Q: The target is SigM, an ECF RNA polymerase sigma factor from Mycobacteriales, and the binder is an antibody Fv.

Target sequence: MTSFPRSDADLLTAHVGGDRDAFAELISRHHRRLYRLARATTRSAEDADDALQDALLAAHRGAPSFRNDAAVGSWLHRIVVNACLDRVRRTRPTEPASDEEFGSIGDCTGQVDTAIVVRRALMRLPIEQRAAVLAVDMQGYSVADAAALLGVAEGTIKSRCARARARLAVLLAP

Starting binder: VH: QVQLLESGAELARPGASVKLSCKASGYTFTRYSIQWVRQRPGQGLEWIGAINPRNGEIRYSQKFKGKATLTADTSSSTASMQLSSLASEDSAVYYCARIPSDEDYWGQGTSVTVSS VL: DIQMTQSPSSLSASLGGKVTITCKANQDVLSKVAWYQHKPGKGPRLLIYYIDFLGSGISSRFSGSGSGRDYSFSISNLEPEDAATYYCLQSFLDRFTFGGGTKLEIK

The predicted pose of the binder on its target:
Amino acid sequence: MTSFPRSDADLLTAHVGGDRDAFAELISRHHRRLYRLARATTRSAEDADDALQDALLAAHRGAPSFRNDAAVGSWLHRIVVNACLDRVRRTRPTEPASDEEFGSIGDCTGQVDTAIVVRRALMRLPIEQRAAVLAVDMQGYSVADAAALLGVAEGTIKSRCARARARLAVLLAP
Amino acid sequence: QVQLLESGAELARPGASVKLSCKASGYTFTRYSIQWVRQRPGQGLEWIGAINPRNGEIRYSQKFKGKATLTADTSSSTASMQLSSLASEDSAVYYCARIPSDEDYWGQGTSVTVSS
Amino acid sequence: DIQMTQSPSSLSASLGGKVTITCKANQDVLSKVAWYQHKPGKGPRLLIYYIDFLGSGISSRFSGSGSGRDYSFSISNLEPEDAATYYCLQSFLDRFTFGGGTKLEIK
């Protein structure tokens, strides 16, 4: 009650102003969401790690160019998604099937089984449909914000999400 | 089932070289880097280096530059590490691994003993 | 290379208790921190990755936190099988550093 966390915008401004701890705090607030986004967008955990690392370094370096009239979270999402898409576009899908993209099911609670099934279904979507549904349905962006973030028309986001949801409903049916 | 199967124990004299191998199975070998880690008796874990089998990129810990040489053979899904100019302080268990990620795997470890 | 200072180097705790282990990096490692359990005669086992994600098959008794340079790892409801040595690992820029380790004994 005697202290309020600084806003994301305040942290980014402090980082630009030389506060060595501000960026780390900003990323700690978003790391779970950003990692899940990267893991759901890319084909392997290593590609997700690499893309996320590249994205966070780019965000660290690009912070002085950030305009305070946009949400920092959507700015971070855009940088992460773009890094992931770049890697997916450069890397052709491996022809041999492999289960390490999803990992093996361990002795954890049932949460791991559900997450694996959802991730496998997402990997079967075309990348553009996957990116759209992740922005809107996983990350909660409006259609307008997802369109701006992904650099396409709002109608394109609507149609990509509709196709993605239809495919996921079939893939995730009992 | 993902497995990293390491070569057998090595006994070497000071000044010799040994080559350790790590055969990967159960996954697409070129999708993950292979890390090498050692543990000397009574000591902690030390990272040696990594190789990316897709593009051949290698990174070494500064301590192990010139000591370790990493290679990967995609046709046999095998990563290898050569240790040169062995000394008694190189006596250790050496692991290959896929780390860190939401799931990682370790080899069983290869014991290297350097004795005069 | 990045340095990871892990503390304490050893500790002893009672069944059902809670312990906390810390690692401090000499620079910001942008959340690229994992925690491992290592028992004699076995390979290391991933517990926590990327600060606070549970590894596959790992109990929620294990947890992590931290940011920047400072990272913590905790075990709650200690069980006899938790006796082991624990290591942090940083992986920033694909250059890895293990902490010095913490040996945990269960009384």
């Amino acid at each position: 009650m005697t202290s309020f966390p600084r806003s994301d915008a305040d942290l980014l401004t402090a980082h630009v102003g030389g506060d060595r701890d501000a960026f780390a705090e900003l990323i700690s607030r978003h790391h779970r969401r950003l990692y899940r986004l990267a893991r759901a967008t890319t084909r392997s955990a290593e590609d997700a790690d690499d893309a996320l690392q590249d994205a966070l370094l780019a965000a660290h370096r690009g912070a002085p160019s950030f305009r305070n009239d946009a949400a920092v979270g959507s700015w971070l999402h855009r940088i992460v998604v773009n890094a992931c898409l770049d890697r997916v576009r450069r890397t052709r899908p491996t022809e041999p099937a492999s289960d390490e993209e999803f990992g093996s099911i361990g002795d954890c609670t049932g949460q791991v089984d559900t997450a694996i099934v959802v991730r496998r279904a997402l990997m079967r979507l075309p990348i553009e449909q996957r990116a759209a549904v992740l922005a809107v349905d996983m990350q909660g962006y409006s259609v307008a914000d997802a369109a701006a973030l992904l650099g396409v028309a709002e109608g394109t986001i609507k149609s990509r999400c509709a196709r993605a949801r239809a495919r996921l409903a079939v893939l995730l049916a009992p | 089932q993902v497995q990293l199967l390491e070569s057998g124990a090595e006994l070497a004299r000071p000044g010799a070289s040994v080559k350790l191998s790590c055969k990967a199975s159960g996954y697409t070998f070129t999708r993950y880097s292979i890390q090498w880690v050692r543990q000397r008796p009574g000591q902690g874990l030390e990272w040696i280096g990594a190789i990316n089998p897709r593009n051949g990129e290698i990174r070494y810990s500064q301590k192990f530059k010139g000591k370790a040489t990493l290679t990967a053979d995609t046709s046999s899904s095998t990563a290898s590490m050569q240790l040169s100019s062995l000394a008694s302080e190189d006596s250790a268990v050496y692991y290959c691994a896929r780390i860190p990620s939401d799931e990682d795997y370790w080899g069983q470890g290869t014991s290297v003993t350097v004795s005069s | 290379d990045i340095q990871m200072t892990q503390s304490p180097s050893s500790l002893s705790a009672s069944l059902g208790g809670k312990v906390t282990i810390t690692c401090k990096a000499n620079q910001d490692v942008l959340s690229k921190v994992a925690w491992y359990q290592h028992k004699p005669g076995k390979g290391p086992r991933l517990l926590i990755y990327y600060i606070d994600f549970l590894g596959s098959g790992i109990s929620s008794r294990f947890s992590g936190s931290g940011s920047g340079r400072d990272y913590s790892f905790s075990i709650s409801n200690l069980e006899p099988e938790d006796a082991a040595t624990y290591y942090c690992l940083q992986s920033f820029l694909d250059r890895f550093t293990f902490g010095g380790g913490t040996k945990l004994e269960i009384k």

Where do they meet?

A: Mostly along target helices, which offer hydrophobic residues such as F23, I27, Y35, L52 and L56, basic R32 and R39, and acidic E46, D49 and D50. Binder residues carry H: or L: for the heavy or light chain, and unprefixed residues are the target's. Numbering is sequential along each chain. Every structure and outcome here is a computed prediction that no measurement has verified.

Q: Each step tries a mutation on the parent sequence, the best design so far. Is L:F53K, in CDR-L2, worth making?

A: Probably not; binding is predicted to fall sharply. L:F53 rests against R32 and Y35, whereas the lysine variant has no reliable docked arrangement. A positive charge beside R32 may be the trouble. The phenylalanine stays.

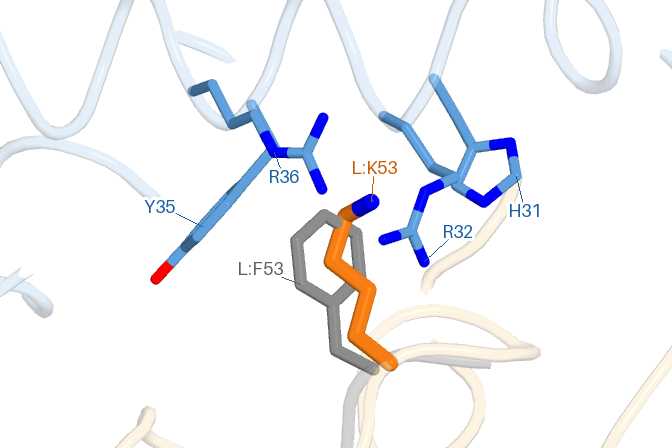
L:F53K laid onto the earlier design's pose near H31, R32, Y35 and R36, with the old side chain gray, the new one orange and target residues blue. These views use one predicted model apiece and draw its polar contacts as dashes; the text goes by what most predictions agree on, which may be fewer bonds.

Q: True or false: L:F53L would outperform the parent sequence in binding the target.

A: True, it is predicted to. Leucine lies against R32 and Y35 just as phenylalanine does, so the contacts don't explain the gain, though they suggest that an uncharged, hydrophobic side chain serves here without needing a ring. L:F53L joins the parent sequence.

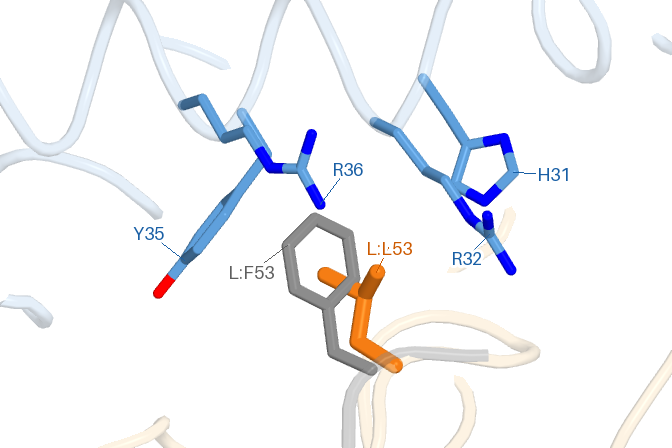
L:F53L with the target's H31, R32, Y35 and R36.

Q: Say what H:Y32W, in CDR-H1, does to the interaction.

A: It loosens it, by prediction. The tyrosine sits against S44 and E46; tryptophan keeps S44 but trades E46 for E101. The larger ring may fit less well beside E46, and it is not kept.

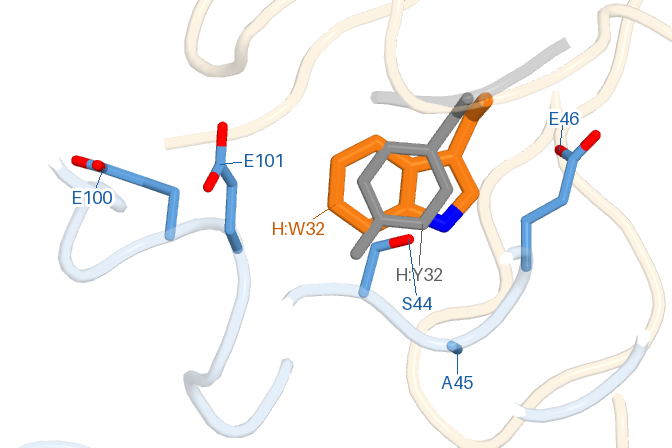
H:Y32W with the target's S44, A45, E46, E100 and E101.

Q: Is the H:Y32R variant a weaker or stronger partner?

A: Much weaker, the predictions suggest. Arginine might seem a match for the nearby glutamates, but the tyrosine's fit against S44 and E46 gives way to a complex too uncertain to describe. Opposite charge apparently cannot substitute for the ring, so tyrosine remains.

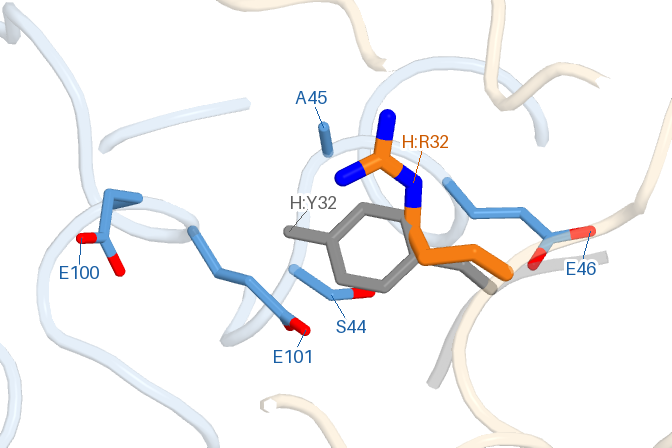
H:Y32R with the target's S44, A45, E46, E100 and E101.

Q: Could L:S31N, in CDR-L1, cost the binder some of its grip?

A: Yes, the predicted grip loosens greatly. Serine only grazes I27, and with asparagine the binder finds no dependable placement. A polar amide may be unwelcome beside that hydrophobic residue, although so light an original contact hardly explains the size of the drop. The mutation is discarded.

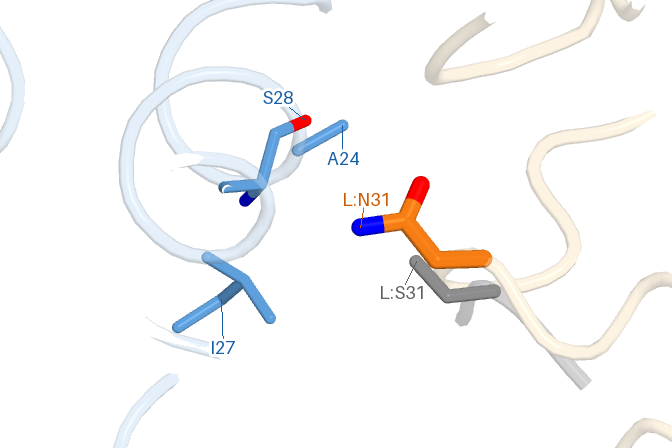
L:S31N with the target's A24, I27 and S28.

Q: Would H:S101H, in CDR-H3, tighten or loosen the grip?

A: Tighten it, in the prediction. Serine just brushes A45, while histidine reaches across A45 and E46 and hydrogen bonds to D49. H:Y32 also settles against A45 and bonds to its backbone, though L:K32 loses a hydrogen bond to Q53. A ring that both fills space and donates a hydrogen bond plausibly suits this acidic patch. H:S101H is carried forward.

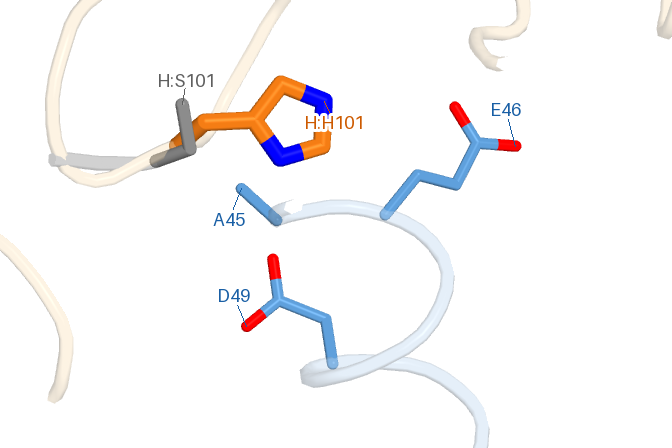
H:S101H with the target's A45, E46 and D49.

Q: What about L:S31Y? Worth it?

A: Probably, yes. A gain in binding is predicted. Where serine scarcely reaches I27, tyrosine nestles among I27, H31, L52 and L56 and hydrogen bonds to the backbone of Q53. Its neighbours adjust: L:K32 regains its bond to Q53, L:I51 meets S28, and L:Y50 shifts its packing from H31 and L52 to D49, while L:L30 leaves L57. Covering this largely hydrophobic surface is the likely benefit, and L:S31Y enters the parent sequence.

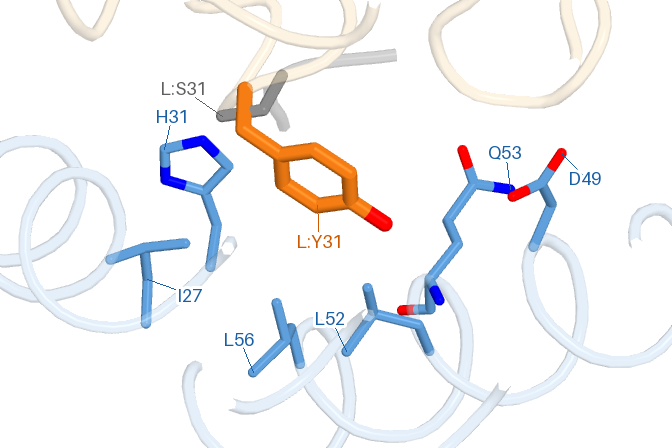
L:S31Y with the target's I27, H31, D49, L52, Q53 and L56.

Q: True or false: L:D94T, in CDR-L3, would outperform the parent sequence.

A: False, the two are predicted to roughly tie. The aspartate sits near the similarly charged D50. Threonine removes that pairing but makes only glancing contact with D50 and Q53. The repulsion seems to cost little, and the aspartate stays.

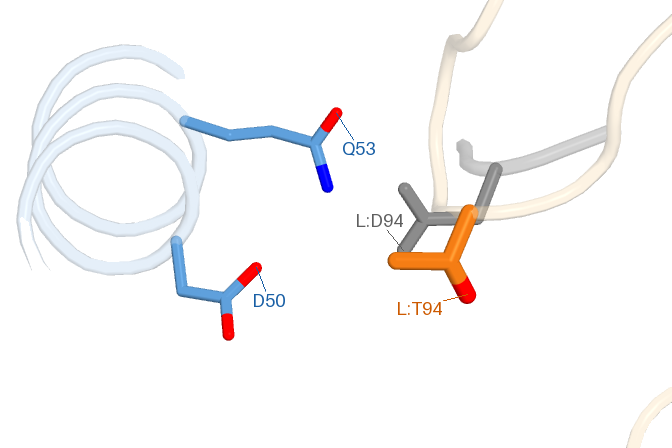
L:D94T with the target's D50 and Q53.

Q: Say what H:Y32W does now that the parent sequence has changed.

A: It is again predicted to loosen the interaction. Tryptophan covers S44, A45 and E46 as tyrosine does, but lacks the hydrogen bond to the A45 backbone. That may contribute, although tryptophan also fell short before the bond appeared, so shape probably matters too. Tyrosine is retained.

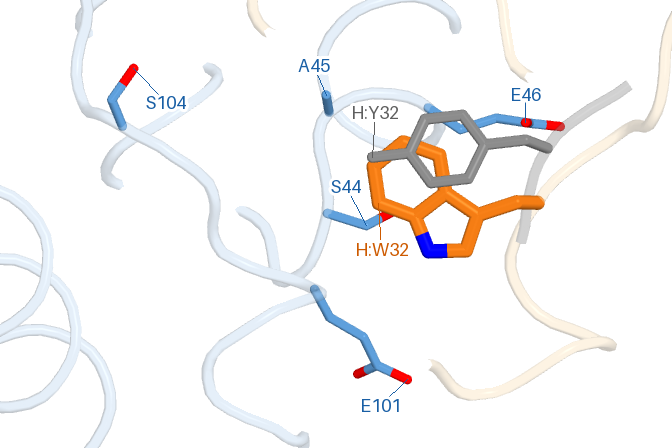
H:Y32W with the target's S44, A45, E46, E101 and S104.

Q: Does H:Y32K make a weaker or stronger partner?

A: A far weaker one, as modelled. Lysine keeps touching E46 and forms a salt bridge with D49, but gives up S44 and A45, including the backbone bond. Next door, H:S33 loses its hydrogen bonds to E46. Elsewhere L:L30 meets A24 and H:R31 is no longer close to R43. The salt bridge seems poor compensation for a disturbed CDR-H1, and lysine is rejected.

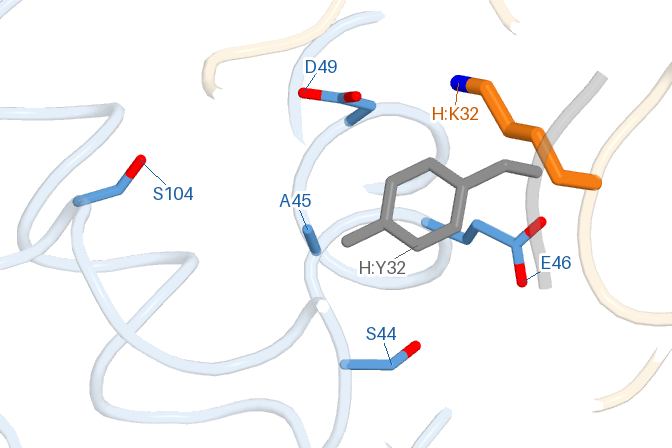
H:Y32K with the target's S44, A45, E46, D49 and S104.

Q: Could L:Y31I cost some grip?

A: No, the predicted grip stays about as before. Isoleucine keeps I27, H31 and L56 but loses L52 and the bond to the Q53 backbone. L:Y50 takes over L52 and H:D102 gains a salt bridge with R119, while L:K32 lets go of Q53 and L:I51 of S28. Taken with serine and asparagine, this suggests that hydrophobic bulk matters more here than tyrosine's hydroxyl. With no clear gain, L:Y31 stays.

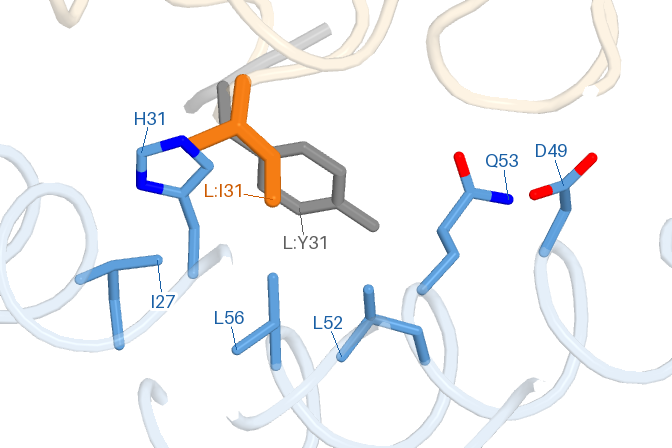
L:Y31I with the target's I27, H31, D49, L52, Q53 and L56.

Q: Would H:Y32M tighten or loosen the grip?

A: It is expected to loosen it. Methionine holds on to E46 alone, losing S44, A45 and the backbone hydrogen bond. A flexible hydrophobic chain probably cannot reproduce the flat ring and its polar tip. The parent sequence is unchanged.

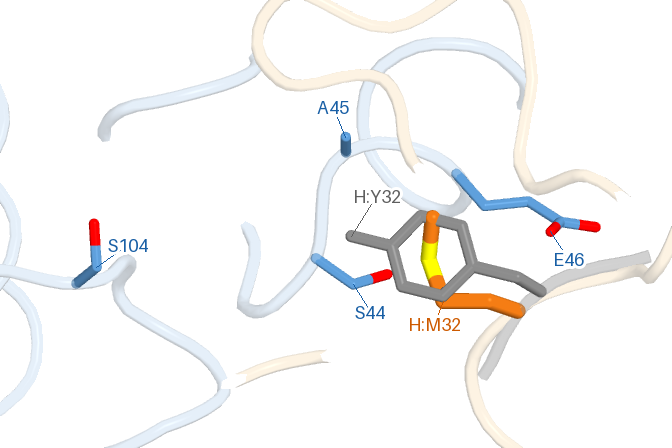
H:Y32M with the target's S44, A45, E46 and S104.

Q: Is L:D28E, in CDR-L1, worth making?

A: Not for binding; no real change is expected. Aspartate skims R20 and A24, and glutamate skims only A24. The longer acid finds no salt bridge with R20, so this looks like a peripheral position. It is left as aspartate.

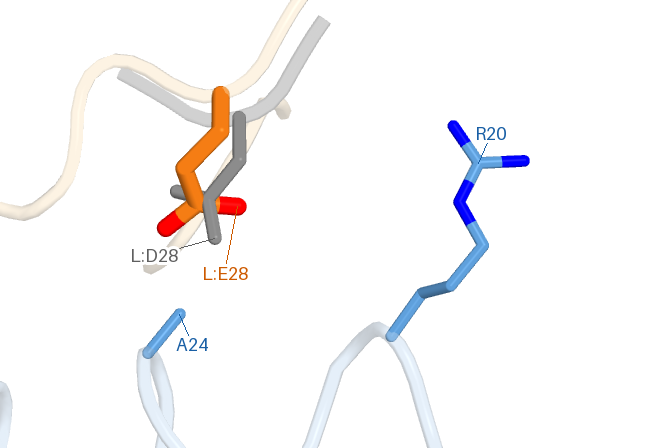
L:D28E with the target's R20 and A24.

Q: True or false: H:S33K, in CDR-H1, would outperform the parent sequence.

A: False, the prediction is about even. Serine hydrogen bonds to E46 through both backbone and side chain. Lysine keeps the backbone bond, lies along E46 and forms salt bridges with E46 and D50, while H:H101 gains a bond to E46. The cost of immobilizing a long side chain and stripping water from charges may cancel the benefit. Serine stays.

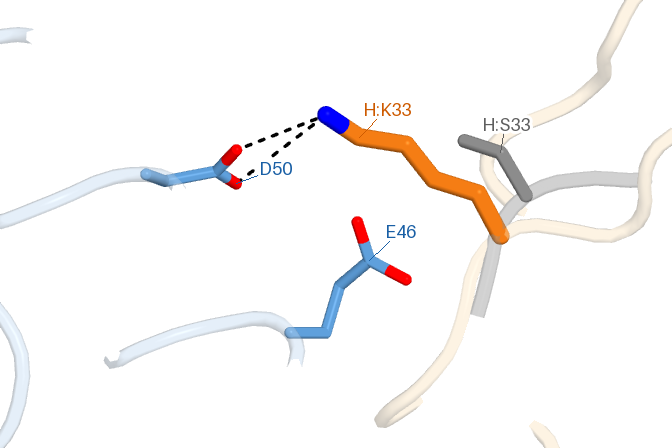
H:S33K with the target's E46 and D50.

Q: Say what H:S33H does to the interaction.

A: Nothing notable; it is predicted to hold. Histidine leans on E46 and hydrogen bonds to it, as H:H101 now does too, but the backbone bond is lost. Serine, lysine and histidine all engage E46, which may be why they fare alike. The mutation is not adopted.

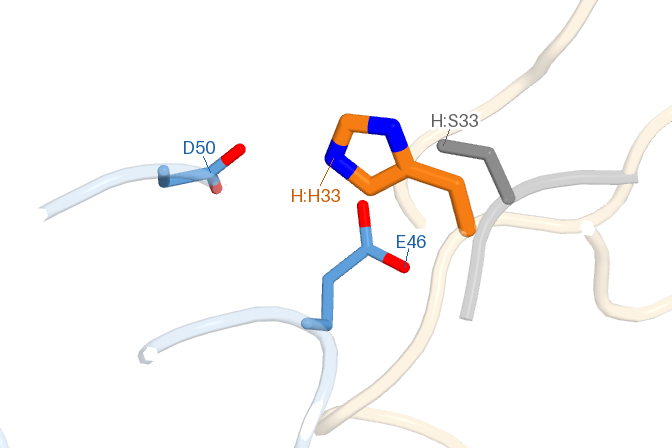
H:S33H with the target's E46 and D50.

Q: Is the H:E103P variant, in CDR-H3, a weaker or stronger partner?

A: Much weaker, by prediction. The glutamate has no lasting contact with the target, and the proline variant yields no trustworthy complex, so contacts offer no explanation. Proline restricts the backbone and could distort the loop that presents H:H101 and H:D102. Glutamate remains.

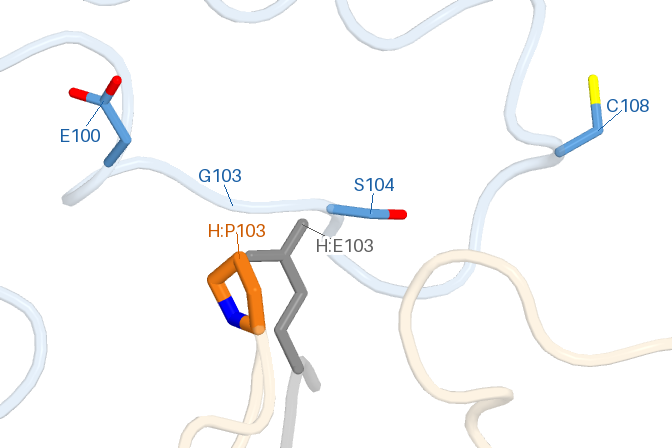
H:E103P with the target's E100, G103, S104 and C108.

Q: Could L:L93Y, in CDR-L3, cost some grip?

A: No, the modelled grip is much the same. Both residues bond to Q53 through their own backbone, which needs no particular side chain. Tyrosine adds contact with L57, already met by L:F92, apparently to little effect. Leucine is kept.

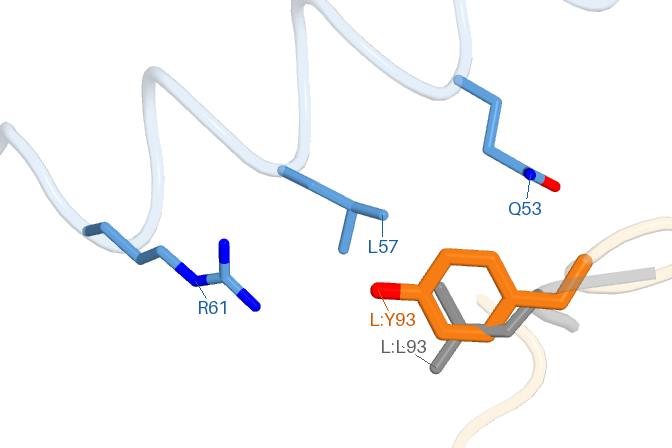
L:L93Y with the target's Q53, L57 and R61.

Q: Which design comes out best overall?

A: The one carrying L:F53L + H:S101H + L:S31Y. It is predicted to bind far better than the starting design, with moderate confidence in the modelled interface.

Final binder: VH: QVQLLESGAELARPGASVKLSCKASGYTFTRYSIQWVRQRPGQGLEWIGAINPRNGEIRYSQKFKGKATLTADTSSSTASMQLSSLASEDSAVYYCARIPHDEDYWGQGTSVTVSS VL: DIQMTQSPSSLSASLGGKVTITCKANQDVLYKVAWYQHKPGKGPRLLIYYIDLLGSGISSRFSGSGSGRDYSFSISNLEPEDAATYYCLQSFLDRFTFGGGTKLEIK

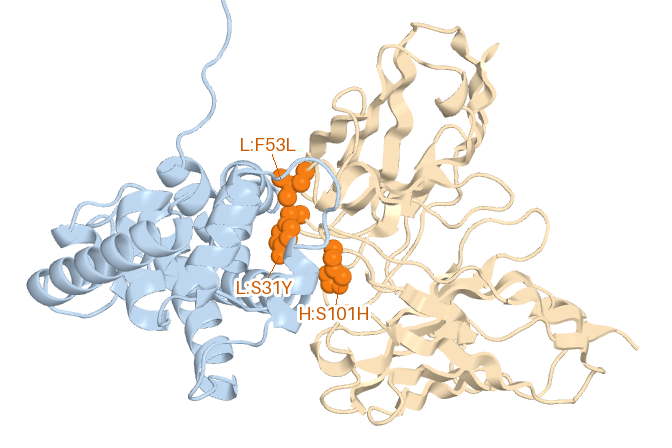
The whole final complex, with the target pale blue, the binder pale orange and side chains that differ from the start as orange spheres.

Q: What does this target want from a binder?

A: On the light chain, the predictions favor a bulky hydrophobic residue, tyrosine or isoleucine, at L:31 against I27, H31 and L56, and leucine at L:53 against R32 and Y35. On the heavy chain, they favor tyrosine at H:32 along S44, A45 and E46, histidine at H:101 reaching D49, and a hydrogen bond donor at H:33 for E46. Salt bridges from L:D52 to R32, H:D102 to R39 and H:R31 to E101 support the modelled interface, though no step tests them.

The predictions argue against lysine at L:53, asparagine at L:31, proline at H:103 and every replacement tried for H:Y32, especially the positively charged ones. The mutations at L:28, L:93, L:94 and H:33 make little predicted difference. Overall, close-fitting side chains are favored here over simply adding a complementary charge.